# Designing a minibinder for a Hyphomicrobiales endolysin

The target is an endolysin from Hyphomicrobiales, possibly a single domain of it: MTLTARSLKRLDGVHPDLVRVVERAAATTSQPFQVIEGVRSLARQRQLVNRGASKTLNSRHLSGHAVDLMAMIGTRVSWEVPLYYRIADAMKEAARDLGVPLEWGGDWASFFDGPHFQLPWSTYPKSANPARAAAPPDVSERAETRASRVLAIGDRGAAVRTLQDSLSRLGFALVQDGVFGPQTRRAVKAFQAFAGLAVDGIFGPVSARALRLALKRRVRPD

The starting design is a 66-residue minibinder: MDEREALIREMAKNLKNIMELIDELVYGDLSEDEREEDEYQISRIMQFNIATFRKLIRVDRERRRR

The two are predicted to dock like this:
Amino acid sequence: MTLTARSLKRLDGVHPDLVRVVERAAATTSQPFQVIEGVRSLARQRQLVNRGASKTLNSRHLSGHAVDLMAMIGTRVSWEVPLYYRIADAMKEAARDLGVPLEWGGDWASFFDGPHFQLPWSTYPKSANPARAAAPPDVSERAETRASRVLAIGDRGAAVRTLQDSLSRLGFALVQDGVFGPQTRRAVKAFQAFAGLAVDGIFGPVSARALRLALKRRVRPD
Amino acid sequence: MDEREALIREMAKNLKNIMELIDELVYGDLSEDEREEDEYQISRIMQFNIATFRKLIRVDRERRRR
């Protein structure tokens, strides 16, 4: 199969060795797949942990040493486990041919992660990625500070309650339970559309500024 | 909170999150990218919940054998 432009874009910042493995596997695989994720932000990693979709803030995705591949049947994603074994066969063969050490999440004893492939920590330390500049020593503190300003599905706590109260005061209907669930995401998207912002359901600094301005003007959605 | 209770609470939280994502898939008027993202997150949460359930079963067996 040939990787789509969308899959190729999702490989931006991924370690070149892993990119080569993915590209070779795509050429030889008996099971079509797409790249669903490559490099992941700390904010997204925190969201996934809060949602129960990850157990660590120290993911190989953060440094571009992992990809998630999703099995495709036609234009639809498939979750059938045997298909992920076929993708893994192609990935492992490609890795052997290229001399690249590779770990597959489907081989993990305590947790099956069929989409997940990574370069091992032992051979590829976090900073060993020529596709990405080395991060400053305090990047995790800066990213954590920026992440605390970003609210998205799966987040909870006082900041989420404050957001929900603000949206309710502007007339967006939602439950003020301190949990950023689908209702809160829909209300954020409605607010973003109202404010002329990118409608992504992620409440970041741009959305926060627009919300503060709207509250000062007491503008209600029509 | 003991280990058994913590595992049960974690599973319940995960199921609630899955149900909210399913509700969005049914009623949320999603773009293809948004649908794909919600399905991806459901899949990951389900896999972690299976692992948590297996751990809960081991904890319960150890308590019954005492």

All structures and binding effects here are computed, not measured.

## Charged side chains on the binder's helices

What happens with lysine in place of Glu37, a residue of the binder's second helix that forms a salt bridge with the target's Arg44?

Predicted affinity falls relative to the starting design, which remains the baseline. The mutant cannot be placed on the target with confidence, probably because an attraction between opposite charges has become a repulsion.

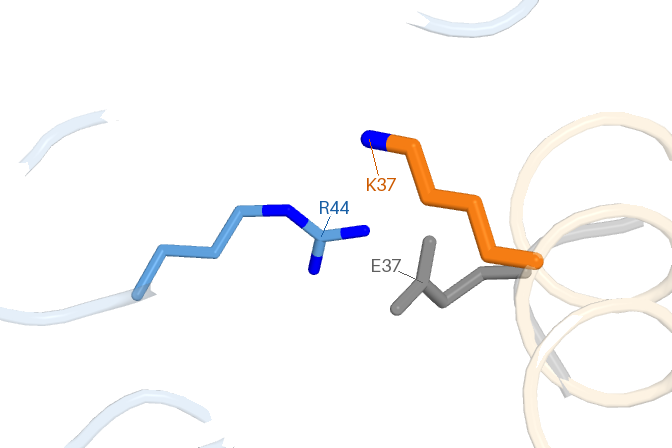
Lysine in place of Glu37, overlaid on the baseline pose by the target's Arg44, with the old side chain gray, the new one orange and target residues blue. These views use one predicted model apiece and draw its polar contacts as dashes; the description keeps to bonds found in a majority of the models.

The binder has its own Arg44, also on helix 2, which packs against the target's Ala53, hydrogen-bonds to its backbone and forms salt bridges with the target's Asp68 and Asp113. How does tyrosine fare in its place?

It is disfavored by the calculation, and no reliable binding pose emerges. Tyrosine is uncharged, so it likely leaves these aspartates without a positive partner.

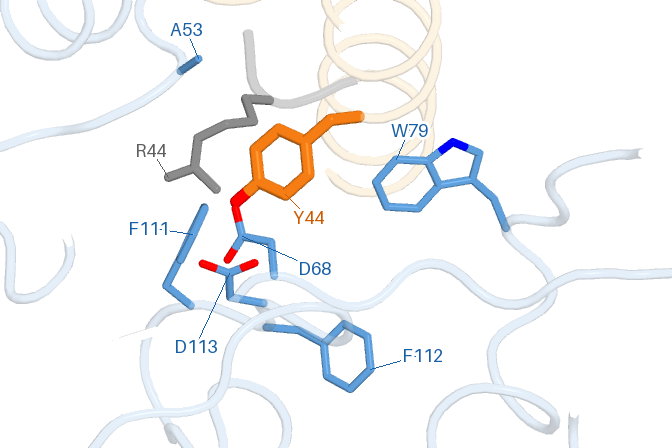
Tyrosine in place of the binder's Arg44, with the target's Ala53, Asp68 and Asp113 among the residues shown.

On helix 1, Glu10 makes a salt bridge with the target's Lys55. What does aspartate in place of Glu10 do?

Computed binding goes down, and the model is unsure where the binder sits. Aspartate keeps the charge but is one carbon shorter, so it may reach the lysine less easily.

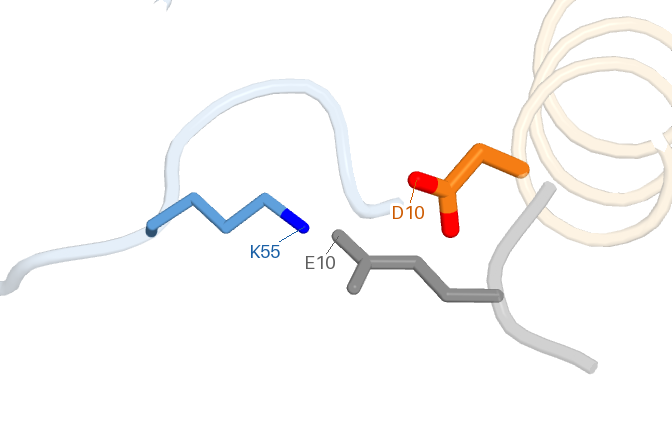
Aspartate in place of Glu10, shown with the target's Lys55.

And aspartate in place of Glu37, the partner of the target's Arg44?

This is a predicted loss, again without a dependable pose. Taken with the lysine mutant, it suggests that position 37 needs both a negative charge and the length of glutamate to deliver it.

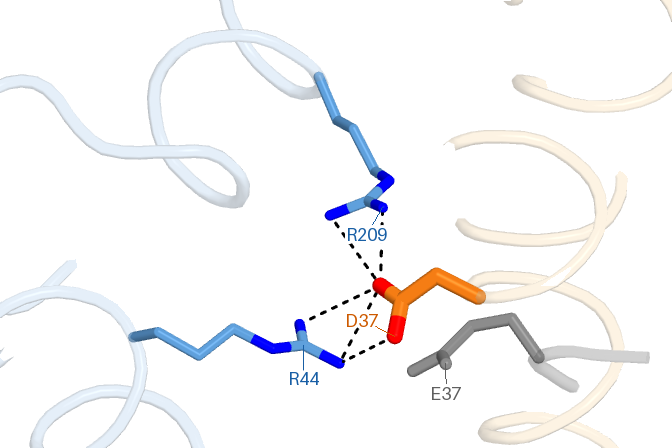
Aspartate in place of Glu37, with the target's Arg44 and Arg209.

## Around the target's Ala53 and Phe111

Phe48, on the binder's helix 2, packs against the target's loop residues Ala53, Ser54, Lys55 and Phe111. What comes of tryptophan in its place?

The mutant is inferior by the score, and its placement is uncertain. Tryptophan is also aromatic, but its double ring may be too bulky for the space between these loops.

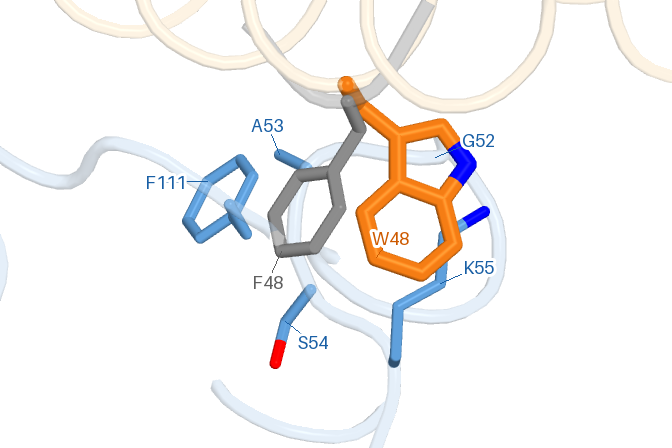
Tryptophan in place of Phe48, overlaid on the baseline pose by the target's Gly52 to Lys55 and Phe111.

One helical turn along, Ala51 only grazes the target's Ser110 and Phe111. What is the effect of glutamate in place of Ala51?

Predicted affinity stays about level, so the baseline keeps alanine. The glutamate does lie against Phe111, but it finds no salt bridge. This position seems peripheral enough to accept a longer, charged side chain without profiting from it.

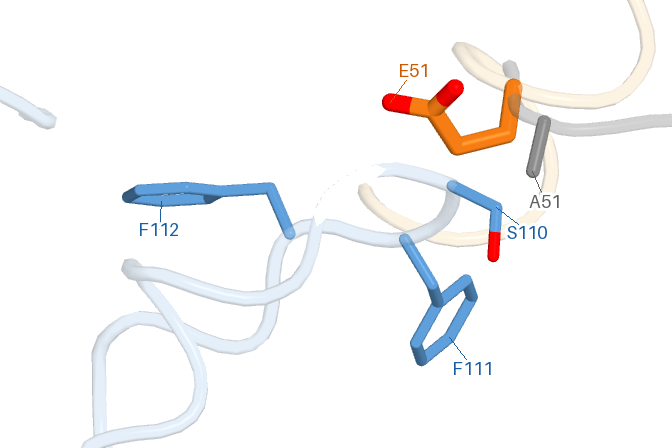
Glutamate in place of Ala51, with the target's Ser110, Phe111 and Phe112.

How does the binder do with leucine in place of Gln47, a helix 2 residue that rests on the target's Phe111?

Computed binding is essentially unchanged, and the replacement is not kept. Leucine packs against the target's Phe112 instead. Trading one aromatic neighbor for the next appears to be an even exchange, and the amide of glutamine looks dispensable.

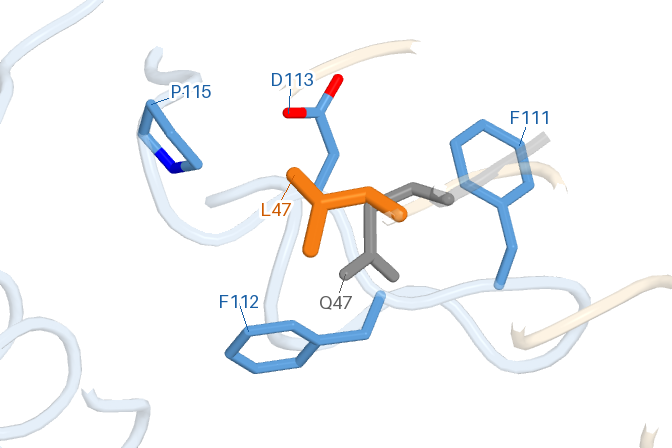
Leucine in place of Gln47, with the target's Phe111, Phe112, Asp113 and Pro115.

Ile45 of helix 2 lies against the target's Arg51 and Ala53. What about valine in place of Ile45?

The calculation finds little to choose between them, and isoleucine stays. Valine retains those contacts and adds the target's Gly52, while elsewhere the binder's Tyr40 loses its hydrogen bond to the target's Glu37. Either branched, nonpolar residue seems able to cover this stretch.

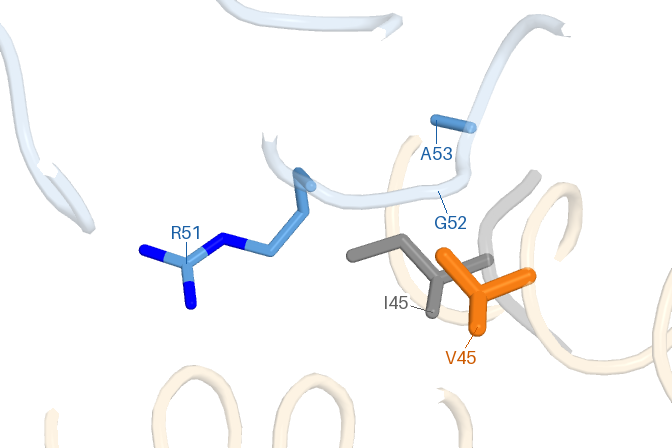
Valine in place of Ile45, with the target's Arg51, Gly52 and Ala53.

What follows from lysine in place of Phe48, the binder's ring between the target's Ala53 to Lys55 and Phe111?

Predicted affinity falls, with no convincing arrangement of the complex. Lysine would bring a charge into a largely nonpolar contact, and the target's own Lys55 may repel it.

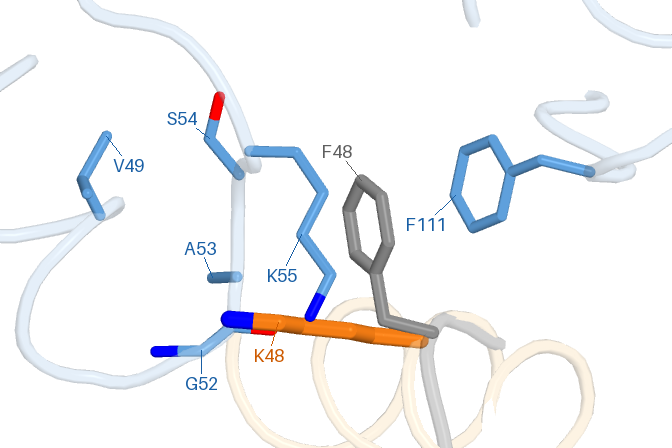
Lysine in place of Phe48, overlaid on the baseline pose by the target's Val49, Gly52 to Lys55 and Phe111.

## The central face of helix 2

How does glutamate in place of the binder's Arg44 behave, where the arginine touches the target's Ala53 and pairs with Asp68 and Asp113?

The calculation disfavors it and cannot settle on a pose. A carboxylate facing acidic residues should be repelled. Like the tyrosine mutant, this points to a need for positive charge here.

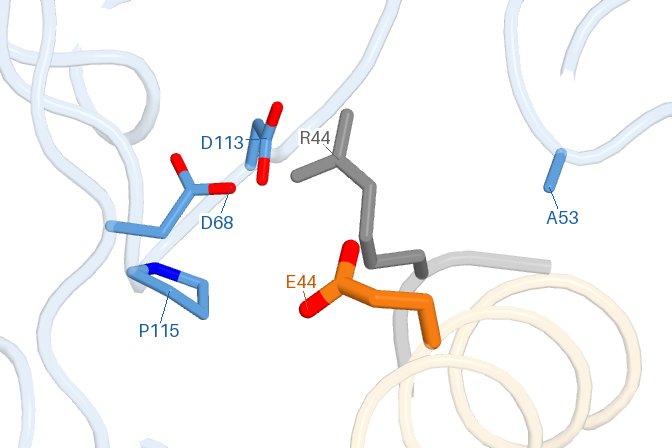
Glutamate in place of the binder's Arg44, with the target's Ala53, Asp68, Asp113 and Pro115.

What changes with glutamate in place of Gln47, the binder residue leaning on the target's Phe111?

Computed binding goes down, and the binding geometry becomes doubtful. Glutamate has nearly the shape of glutamine, and uncharged leucine is tolerated, so the charge is the likely cause. It would sit near the target's aromatic rings and not far from its Asp113.

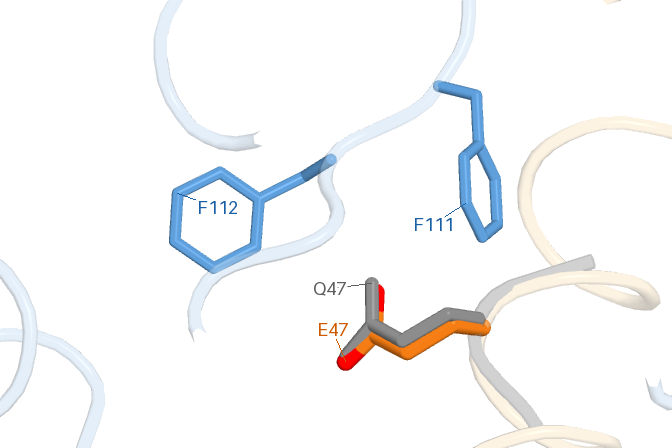
Glutamate in place of Gln47, overlaid on the baseline pose by the target's Phe111 and Phe112.

What does the calculation make of aspartate in place of Phe48, which packs on the target's Ala53, Ser54, Lys55 and Phe111?

It gives a predicted loss and no trustworthy pose. Aspartate might in principle pair with Lys55, but it offers little nonpolar surface and is costly to shield from water. Since lysine also fares poorly, the site appears to resist charge of either sign.

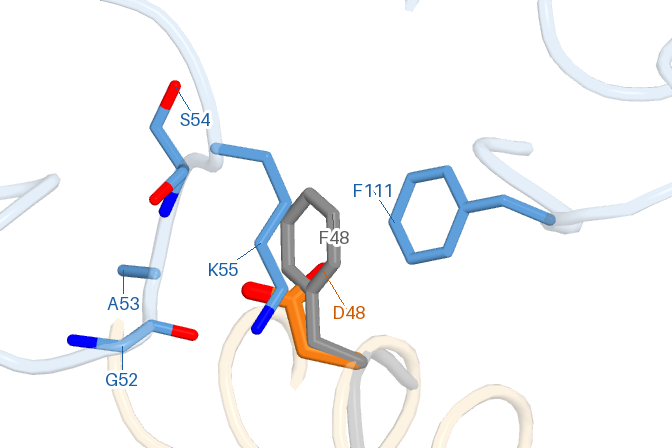
Aspartate in place of Phe48, overlaid on the baseline pose by the target's Gly52 to Lys55 and Phe111.

The binder's Gln41 packs against Leu48 and Arg51 on a target helix and hydrogen-bonds to that arginine. What is the result of lysine in place of Gln41?

By the score this mutant is inferior, and its position on the target is unresolved. Lysine cannot accept a hydrogen bond, and its charge probably sits badly beside the target's Arg51 and Arg44.

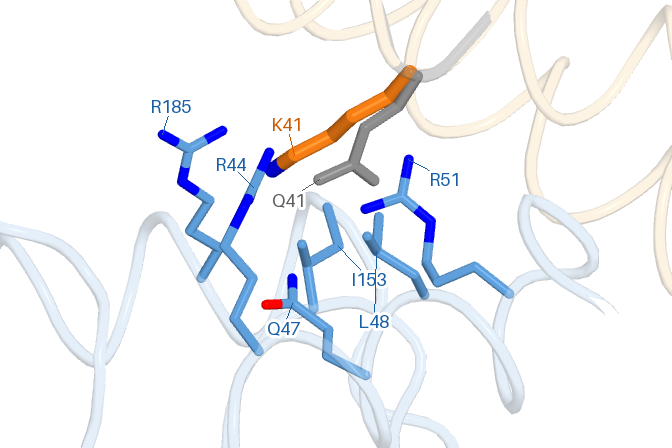
Lysine in place of Gln41, overlaid on the baseline pose, with the target's Arg44, Leu48 and Arg51 among the residues shown.

What about lysine in place of the binder's Arg44, which meets the target's Ala53 and bridges to Asp68 and Asp113?

Predicted affinity rises, and this mutant becomes the baseline. Lysine keeps the salt bridges and the packing on Ala53, gives up the backbone hydrogen bond, and also packs against the target's Asp113 and Pro115. Nearby, the binder's Gln47 shifts from Phe111 to Phe112, its Ala51 settles onto Phe111, and its Gln41 loses the hydrogen bond to Arg51. The slimmer side chain may supply the needed charge while letting the helix seat more comfortably.

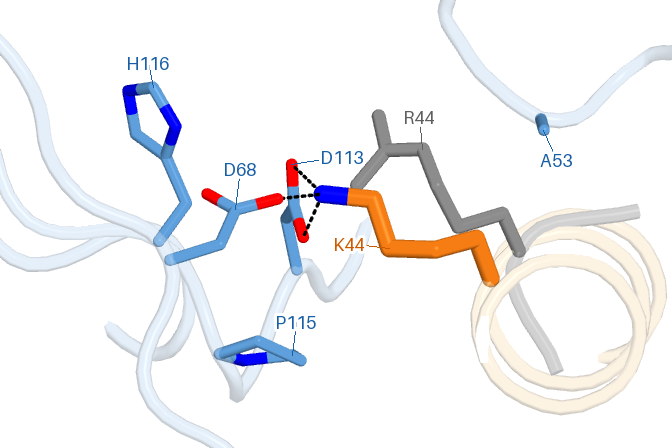
Lysine in place of the binder's Arg44, with the target's Ala53, Asp68, Asp113, Pro115 and His116.

In the Lys44 baseline, Phe48 touches the target's Asp113 as well as Ala53, Ser54, Lys55 and Phe111. How does isoleucine fare in place of Phe48?

The result is a large predicted gain, and isoleucine joins Lys44 in the baseline. It keeps all these contacts except Asp113. Further along the helix, the binder's Glu36 now packs on the target's Met70 and loses its hydrogen bond to Gln34, its Glu39 hydrogen-bonds to Trp79, and its Tyr40 packs on the target's Glu37. A compact nonpolar residue seems to fit where tryptophan and charged residues do not, perhaps improving the lie of the whole helix.

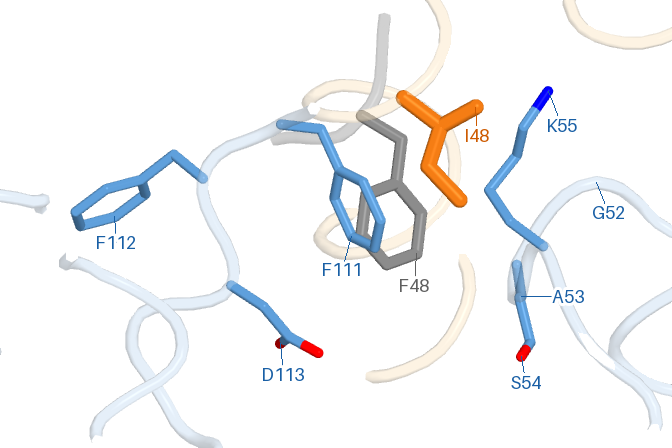
Isoleucine in place of Phe48, with the target's Gly52 to Lys55 and Phe111 to Asp113.

## Near the target's Arg44, Phe112 and Trp79

On this baseline, what happens with valine in place of the binder's Glu37, still salt-bridged to the target's Arg44?

Computed binding goes down sharply, and no pose is well supported. Valine has neither the charge nor the reach that lysine and aspartate suggest are needed, and its branching near the backbone may also weaken the helix.

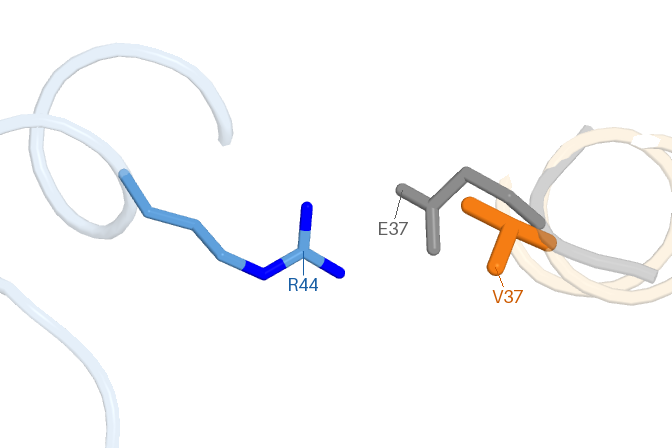
Valine in place of Glu37, overlaid on the baseline pose by the target's Arg44.

The binder's Gln47 now rests on the target's Phe112. What does glycine in its place do?

It is strongly disfavored by the calculation, which leaves the binder's placement in doubt. Glycine has no side chain to lay against the ring and tends to loosen helices, and either could be responsible. With the leucine and glutamate mutants, this suggests the position wants an uncharged side chain of some size.

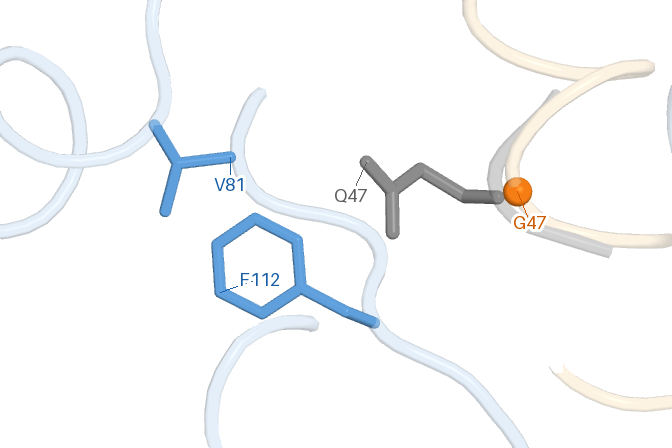
Glycine in place of Gln47, overlaid on the baseline pose by the target's Val81 and Phe112.

Ser43, on the binder's helix 2, touches only the target's Trp79. What comes of phenylalanine in place of Ser43?

The mutant is superior by the score and is adopted as the baseline. The ring keeps the contact with Trp79 and extends to the target's Val81, Phe112 and Pro115. It probably fills a nonpolar hollow that the small, polar serine leaves mostly empty.

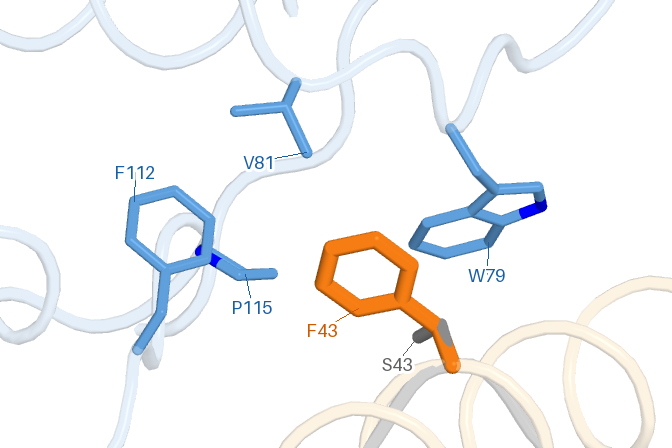
Phenylalanine in place of Ser43, with the old binder overlaid on the new pose by the target's Trp79, Val81, Phe112 and Pro115.

## What the target asks of a binder

The best design overall carries Phe43, Lys44 and Ile48. Its predicted binding is far above that of the starting design, and its interface is modelled with confidence.

Its sequence is: MDEREALIREMAKNLKNIMELIDELVYGDLSEDEREEDEYQIFKIMQINIATFRKLIRVDRERRRR

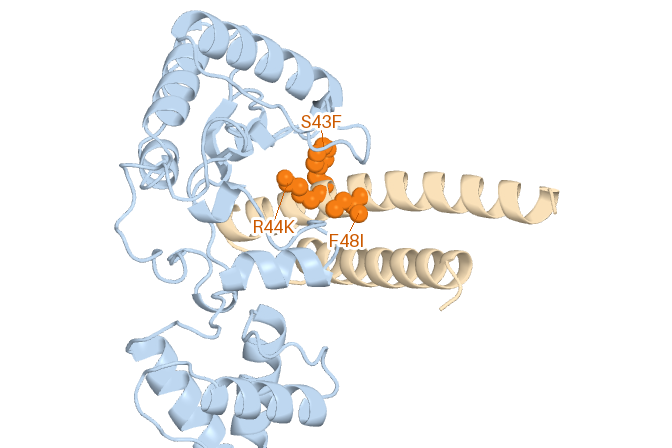
The whole final complex, with the target pale blue, the binder pale orange and the side chains that differ from the start as orange spheres.

The predictions favor an interface carried mainly by helix 2, with nonpolar residues matched to the space available. Position 43 suits an aromatic ring among the target's Trp79, Val81, Phe112 and Pro115. Position 48 prefers compact isoleucine between the target's Ala53 to Lys55 and Phe111. Position 45 accepts isoleucine or valine, position 47 glutamine or leucine, and position 51 alanine or glutamate.

Among the polar positions, the calculations favor a positive charge at 44 facing the target's Asp68 and Asp113, with lysine ahead of arginine even though it lies near the target's Arg40 in the final model. They favor glutamate at 37, which there pairs with the target's Arg44 and Arg142, and neutral glutamine at 41 beside the target's Arg51. Glutamate is also preferred to aspartate at 10, although its salt bridge is absent from the final model.

Other binder contacts are modelled but untested. Tyr40 hydrogen-bonds to the target's Glu37, Arg40 and Asp68, and Glu39 to its Trp79. Glu24, Asp33 and Glu36 pair with target arginines, while Lys13 and Asn17 hydrogen-bond to the target's backbone.

The predictions argue against shortening the glutamates at 10 and 37, removing or reversing the charge at 37 or 44, and placing lysine at 41, glutamate or glycine at 47, or tryptophan or a charged residue at 48.